The target is a DUF3775 domain-containing protein from Rhodobacterales, and the sequence here may be a single domain of it. The site spans helices and loops, mixing aromatic side chains with charged ones, mostly acidic.

Target sequence: MLTLSPAVIATVILRARKFDAGVPSSGHARELRAFIASLNDDEKAELTAVMWIGRETFEPSELAEAIQTAKAEATVPTEDYLLGIPMLADHLEDGLNAMGVTLEEAEEDIFPSV

Starting design, an 89-residue minibinder: SSRSERRLARLRELMERLQEAGGGPASEPYLSELEELVESVPEEEFDEFEAAVKRQIRLTDLKHGRALPEDVFERIMAILRRVARRLGR

Backbone model:
């Protein structure tokens, strides 16, 4: 049901870990915000839904409802909401795992190896 | 029922207060009241009320455009898990 590539989710996770860990680099948050802002509305809603599944406020079986809720109830841009989530990377990874995809598998789509 | 409606109305009010309090000691009275509210739910209504709490977290976050502080969120989830375990879920 997700149209969002696991590689996109993995990119967000990897960049969010630098931000969450307080890694000193000007622009990490700005770059992540811009990356999320560049996604279309369906992709933004899917990213939010994966985070909620990871936080256990939606079940994996409720993915379609989570996506619709994210679309219908947003009052701020998704990138602003998500960058304010404590432990964003952990929640996204937990959400991927709950849906049957490991971060390692998703990373392979970013950095394919032969 | 009107008792169920009052619980939902109180839940919404408590979530607003938790968003406003910003975590730490200021949130404690509201967390304590939420715990009492969850514990007061009849066993046969618990699954529906638990879903309502999770829904209210998301709705209140979206309304305010920001998440509850992590300590508050984890405390709410811990309350739900503890009561669920007591009820054999």
């Amino acid at each position: 049901m997700l149209t969002l590539s696991p590689a996109v989710i993995a990119t967000v996770i990897l960049r969010a870990r630098k931000f969450d860990a307080g890694v000193p680099s000007s622009g990490h948050a700005r770059e992540l915000r811009a990356f999320i802002a560049s996604l279309n509305d369906d992709e933004k809603a899917e990213l939010t839904a994966v985070m909620w599944i990871g936080r256990e406020t939606f079940e994996p079986s409720e993915l379609a409802e989570a996506i619709q809720t994210a679309k219908a109830e947003a009052t701020v841009p998704t990138e602003d909401y998500l960058l304010g989530i404590p432990m964003l990377a952990d929640h996204l990874e937990d959400g991927l795992n709950a849906m049957g995809v490991t971060l390692e598998e998703a990373e392979e789509d970013i950095f394919p190896s032969v | 029922s009107s008792r169920s409606e009052r619980r939902l109305a109180r839940l919404r009010e408590l979530m607003e207060r938790l968003q406003e309090a910003g975590g730490g000691p200021a949130s404690e009275p509201y967390l304590s009241e939420l715990e009492e509210l969850v514990e007061s739910v009849p066993e046969e209504e618990f699954d529906e009320f638990e879903a309502a709490v999770k829904r209210q977290i998301r709705l209140t976050d979206l309304k305010h455009g920001r998440a509850l502080p992590e300590d508050v969120f984890e405390r709410i989830m811990a309350i739900l898990r503890r009561v669920a375990r007591r009820l054999g879920r």

The target's helices contribute Trp52, Arg55, Glu65, Glu73 and Tyr81, among others, while its loops supply residues such as Glu56 through Glu59, Thr75 and Pro86. All structures and binding outcomes here come from computation, and none has been measured. Each round makes one mutation in the current lead, the best design so far, and is judged against it.

## Round 1: F73Y

What happens when binder Phe73, in helix 4, gains a hydroxyl?

Result: F73Y scores far below the current lead and is dropped. Phenylalanine rests against target Arg55 and Thr57, whereas the tyrosine variant cannot be placed reliably on the target. The hydroxyl may lack room or a hydrogen-bond partner, though there is no dependable structure to check.

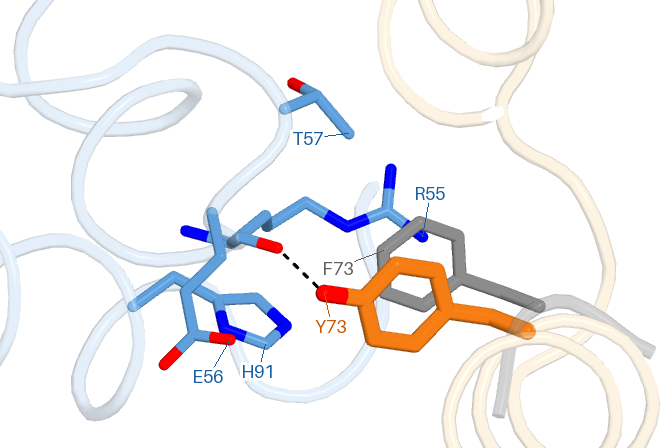
F73Y, with the old side chain in gray, the new one in orange, and target Arg55, Glu56 and Thr57 in blue. Throughout, dashed lines are the polar contacts of just the one model drawn; the text counts only contacts that most of the models share.

## Round 2: G65W

How does tryptophan fare in place of the binder's loop residue Gly65?

Result: G65W is much less likely to bind, by the model, so glycine stays. Glycine only grazes target Thr75, Val76 and Tyr81, and with tryptophan no trustworthy complex emerges. The loop may depend on glycine's small size or unusual backbone freedom.

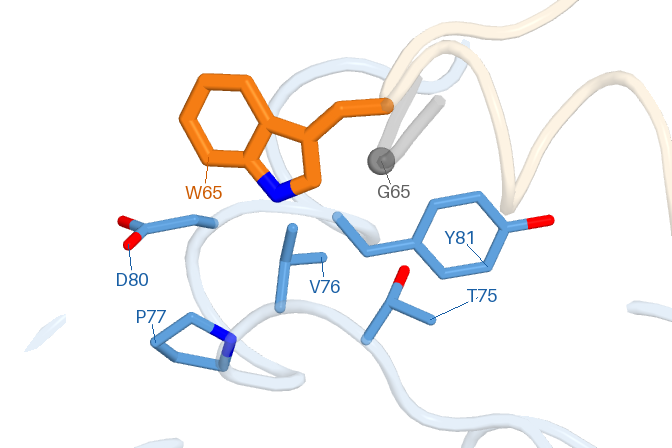
G65W near target Thr75, Val76 and Tyr81.

## Round 3: D61E

What if binder Asp61, in helix 3, keeps its charge but grows by one carbon?

Result: With D61E the modelled interaction gets much stronger, and this becomes the current lead. Both residues form a salt bridge with target Arg55 and lie against target Tyr81, but glutamate also hydrogen-bonds to that tyrosine. Its extra reach probably lets the carboxylate satisfy both partners at once.

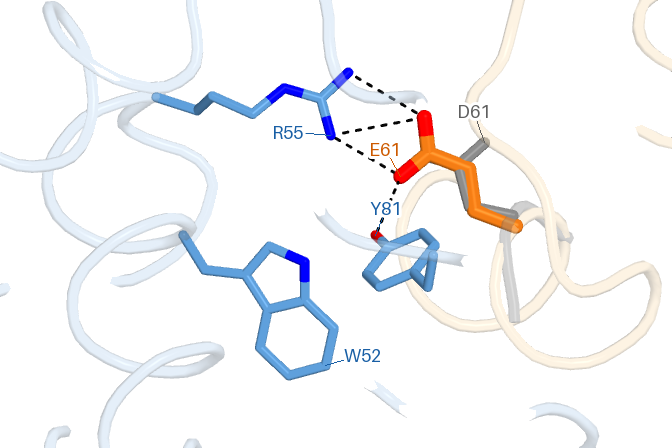
D61E with target Trp52, Arg55 and Tyr81.

## Round 4: K54A

What follows from trimming binder Lys54, in helix 3, to alanine?

Result: K54A scores far below the current lead and is set aside. Alanine still meets target Thr57 but cannot make lysine's hydrogen bond to the backbone of target Glu56. Binder Met77 also loses contact with Glu56, suggesting that the lysine helps seat the binder against this target loop.

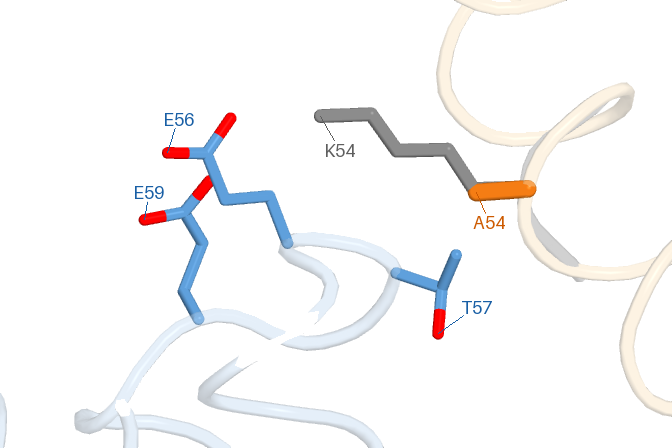
K54A beside target Glu56, Thr57 and Glu59.

## Round 5: L31V

What does the smaller valine do in place of binder Leu31, in helix 2?

Result: L31V scores about level with the current lead and is not adopted. Neither residue keeps a consistent contact with the target, which plausibly explains why this modest hydrophobic swap matters so little.

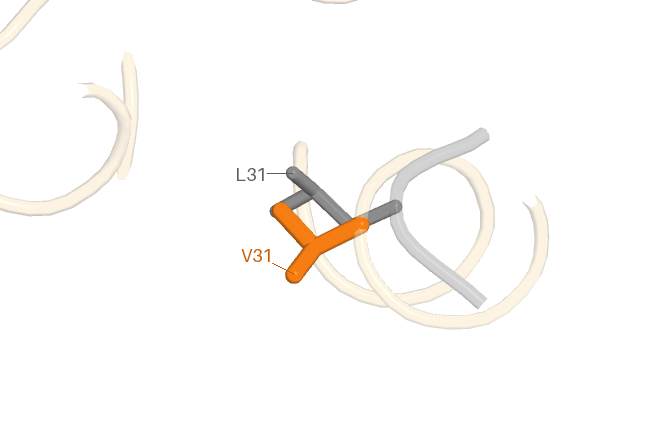
L31V, with no target residue near enough to be drawn.

## Round 6: L62M

How does flexible methionine compare with binder Leu62, in helix 3?

Result: L62M weakens the modelled interaction, and leucine stays. Leucine nestles among target Trp52, Glu73 and Tyr81, while its backbone hydrogen-bonds to target Thr75. Methionine keeps all of this and also reaches target Ala74, so the contacts do not explain the decline. Leucine's branched shape may simply fit better.

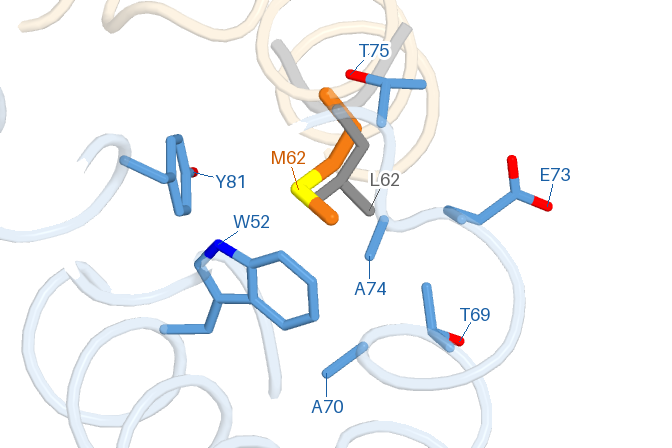
L62M among target Trp52, Glu73, Ala74, Thr75 and Tyr81.

## Round 7: L59P

What happens when proline replaces binder Leu59, in helix 3?

Result: L59P falls far below the current lead and is discarded. Leucine leans on target Glu73, which proline hardly reaches. Binder Lys54 also loses its hydrogen bond to the target Glu56 backbone, and binder Arg58 its packing against target Thr57. Proline lacks the amide hydrogen that a helix relies on, so it probably distorts this whole stretch.

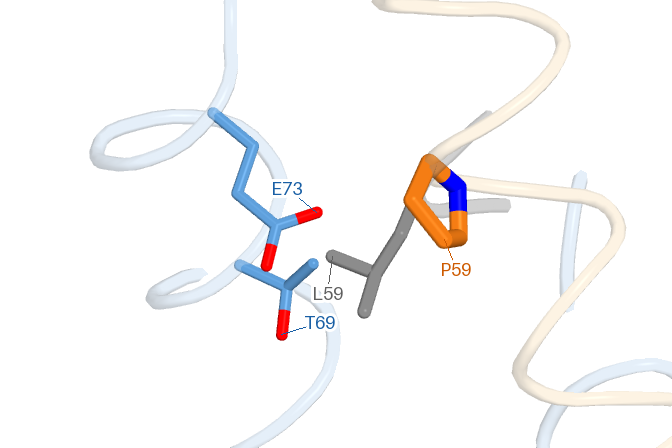
L59P next to target Thr69 and Glu73.

## Round 8: E61L

What if binder Glu61 becomes a hydrophobic leucine?

Result: The model makes E61L much less likely to bind, so glutamate remains. The variant has no convincing position on the target. Leucine can supply neither the salt bridge to target Arg55 nor the hydrogen bond to target Tyr81, a likely cause of the drop.

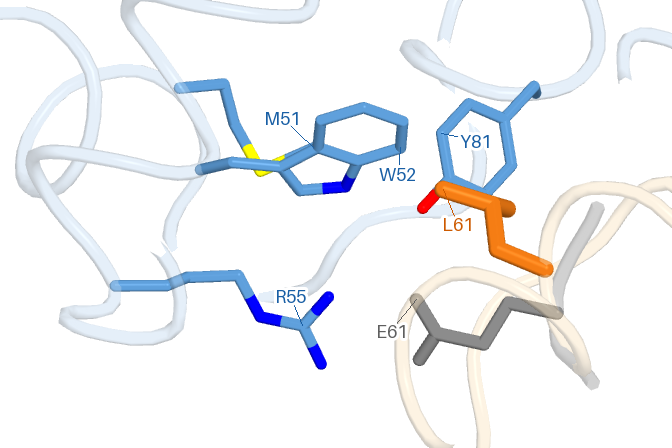
E61L laid onto the earlier design's pose, with target Trp52, Arg55 and Tyr81.

## Round 9: G65I

How does the binder's loop respond to isoleucine in place of Gly65?

Result: G65I scores below the current lead and is not kept. Where glycine only skims the surface, isoleucine presses against target Val76 and Asp80. Binder Ala67 gains contact with target Pro86, and binder Glu70 with target Met87. However, binder Leu59 leaves target Glu73, and the backbone of binder Leu62 loses its hydrogen bond to target Thr75. The binder seems to shift, giving up more than it gains.

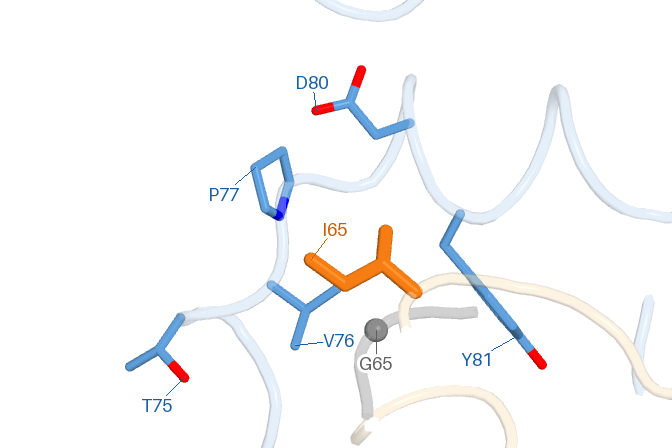
G65I near target Thr75, Val76 and Asp80.

## Round 10: M77Q

What does polar glutamine do in place of binder Met77, in helix 4?

Result: The modelled interaction gets weaker with M77Q, and methionine stays. Methionine lies along target Glu56, while glutamine instead hydrogen-bonds to the backbone of target Arg55. That bond may not repay the lost packing and the cost of stripping water from an amide.

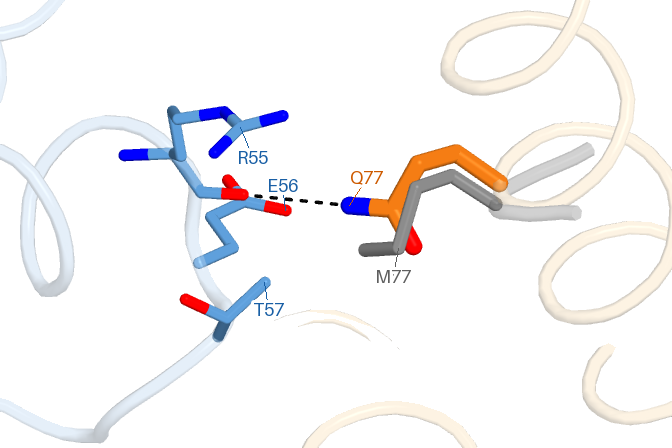
M77Q with target Arg55, Glu56 and Thr57.

## Round 11: L62Y

What if binder Leu62 becomes an aromatic tyrosine?

Result: L62Y is less likely to bind, by the model, and is dropped. Tyrosine retains contact with target Trp52, Glu73 and Tyr81 and adds Ala74, while binder Ala67 reaches target Pro86. But the backbone hydrogen bond to target Thr75 disappears, as does the packing of binder Arg58 against target Thr57. The larger ring probably nudges helix 3 out of position.

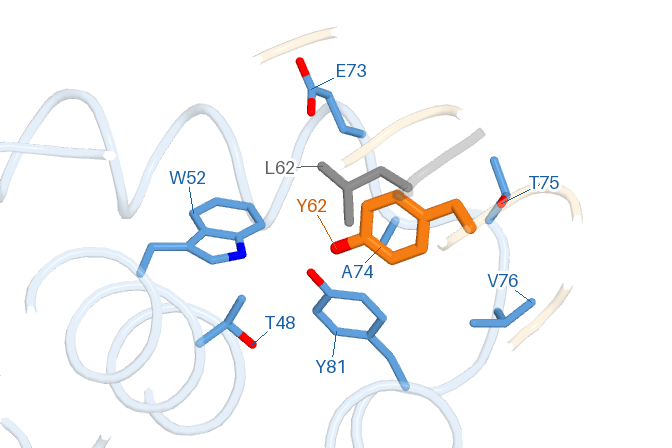
L62Y among target Trp52, Glu73, Ala74, Thr75 and Tyr81.

## Round 12: R81K

How does lysine compare with binder Arg81, in helix 4?

Result: R81K leaves the modelled interaction essentially unchanged, and the current lead keeps arginine. Either residue forms a salt bridge with target Glu56, so the positive charge appears to matter more than the group carrying it.

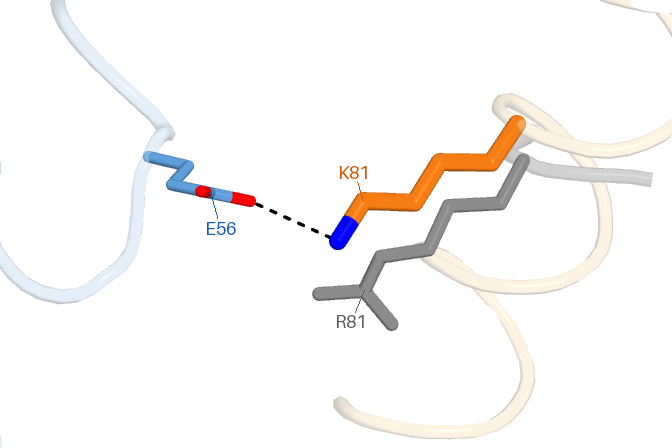
R81K beside target Glu56.

## Round 13: G65N

What happens with a small, polar asparagine at binder Gly65?

Result: G65N scores far below the current lead and is rejected. Asparagine goes beyond glycine's faint contacts, resting against target Val76 and Asp80 and hydrogen-bonding to the target Tyr81 backbone. These gains do not account for the outcome. Since tryptophan, isoleucine and asparagine all do worse, the loop may work best with no side chain here.

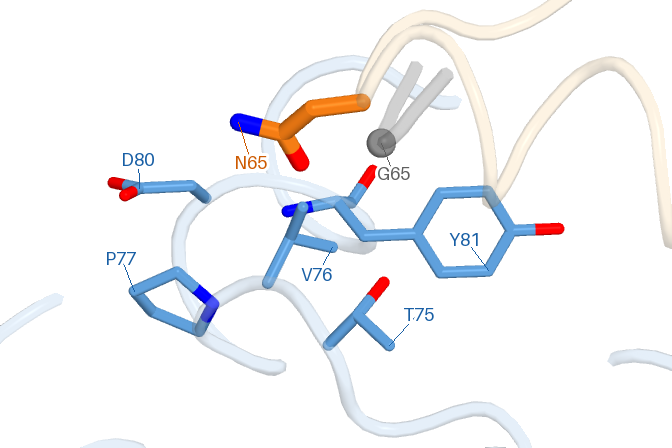
G65N near target Val76, Asp80 and Tyr81.

## Round 14: E61F

What does phenylalanine do in place of binder Glu61, beside the ring of target Tyr81?

Result: E61F makes the modelled interaction much weaker, and glutamate is retained. As with leucine, no reliable complex is predicted. Hydrophobic bulk apparently cannot replace glutamate's charge pairing with target Arg55 and hydrogen bond to target Tyr81.

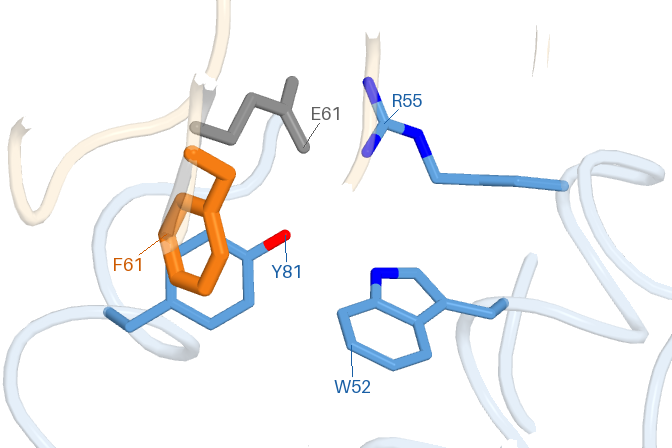
E61F laid onto the earlier design's pose, with target Trp52, Arg55 and Tyr81.

## Round 15: E70H

What if binder Glu70, in helix 4, becomes histidine?

Result: E70H scores above the current lead and is carried forward alongside D61E. Both side chains sit against target Pro86, so the contacts leave the gain unexplained. A flat, mostly neutral ring may suit proline's nonpolar surface better than a carboxylate does.

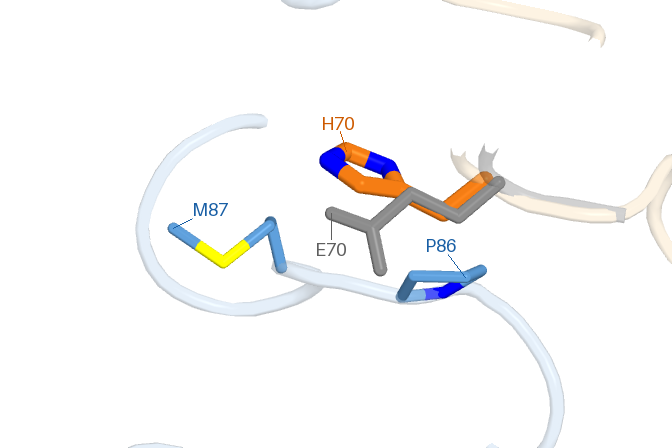
E70H with target Pro86 and Met87.

## Round 16: L62N

How does asparagine, similar in shape but polar, fare in place of binder Leu62?

Result: By the model, L62N is much less likely to bind, so leucine stays. Asparagine preserves the backbone hydrogen bond to target Thr75 and adds one to the target Glu73 backbone. It gives up leucine's packing against target Trp52, Glu73 and Tyr81, and binder Arg58 no longer rests against target Thr57. This aromatic patch seems to need a well-fitted nonpolar partner.

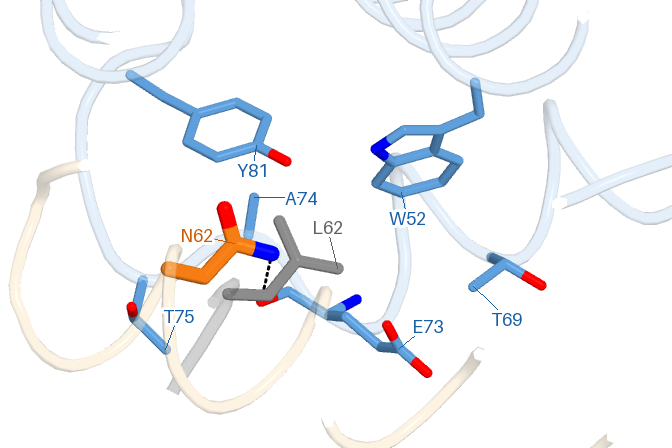
L62N among target Trp52, Glu73, Thr75 and Tyr81.

## Round 17: R58I

What follows from exchanging binder Arg58, in helix 3, for isoleucine?

Result: R58I strengthens the modelled interaction and joins the current lead. Isoleucine keeps arginine's packing against target Trp52, Thr57 and Phe58, though not its hydrogen bond to the Thr57 backbone. New salt bridges link binder Lys54 to target Glu59 and binder Arg55 to target Glu65. A compact hydrophobic residue may suit the aromatic surface while letting its charged neighbors reach their partners.

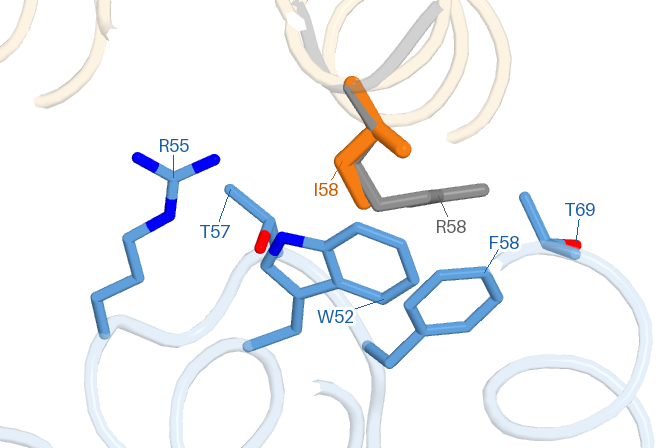
R58I with target Trp52, Thr57 and Phe58.

## Round 18: H64N

What happens when binder His64, in helix 3, becomes asparagine?

Result: H64N scores about the same as the current lead, which keeps histidine. Both residues merely brush target Thr75, so this side chain probably contributes little to the interface.

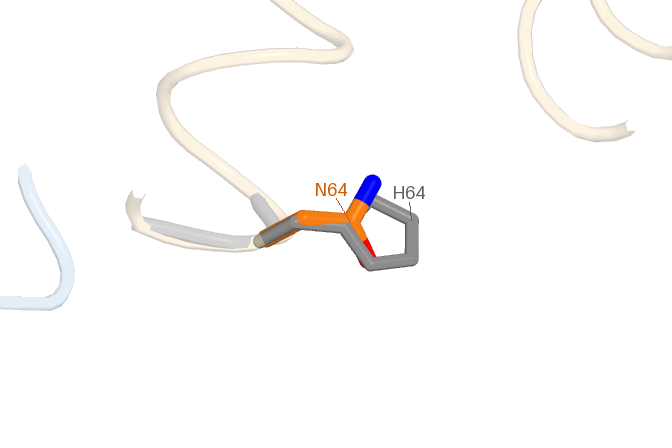
H64N, with no target residue near enough to be drawn.

## The best design

The best design overall combines D61E, E70H and R58I. It scores far above the starting design, and its interface is predicted with confidence.

Final sequence: SSRSERRLARLRELMERLQEAGGGPASEPYLSELEELVESVPEEEFDEFEAAVKRQIILTELKHGRALPHDVFERIMAILRRVARRLGR

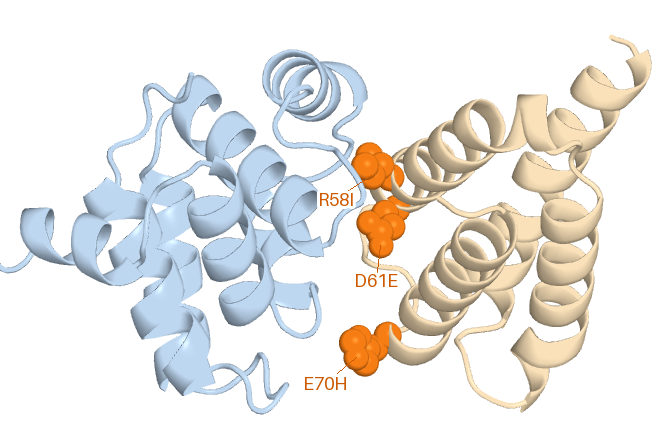
The final complex, with the target in pale blue, the binder in pale orange, and the side chains changed by R58I, D61E and E70H as orange spheres.

## What this target wants from a binder

The predictions favor an interface built on binder helix 3, with a hydrophobic center and charged partners around it. Branched, nonpolar Ile58 and Leu62 together cover target Trp52, Phe58 and Tyr81, while binder Leu59 meets target Glu73. Binder position 61 does best with glutamate, which reaches both target Arg55 and Tyr81. Binder Lys54 engages target Glu59 and the Glu56 backbone, and binder Arg55, never itself mutated, pairs with target Glu62 and Glu65.

On binder helix 4, the predictions favor His70 against target Pro86, Phe73 against target Arg55 and Thr57, and Met77 against target Glu56. Either arginine or lysine at binder position 81 can pair with that same glutamate.

In the binder, the model argues against replacing Gly65, putting proline at 59, trimming Lys54 to alanine, making position 61 hydrophobic, or adding polarity at 73 or 77. It also disfavors longer, bulkier or polar substitutes for Leu62. Several of these mutations add contacts and still score lower, so the predictions favor a new contact only when it preserves the fit around it.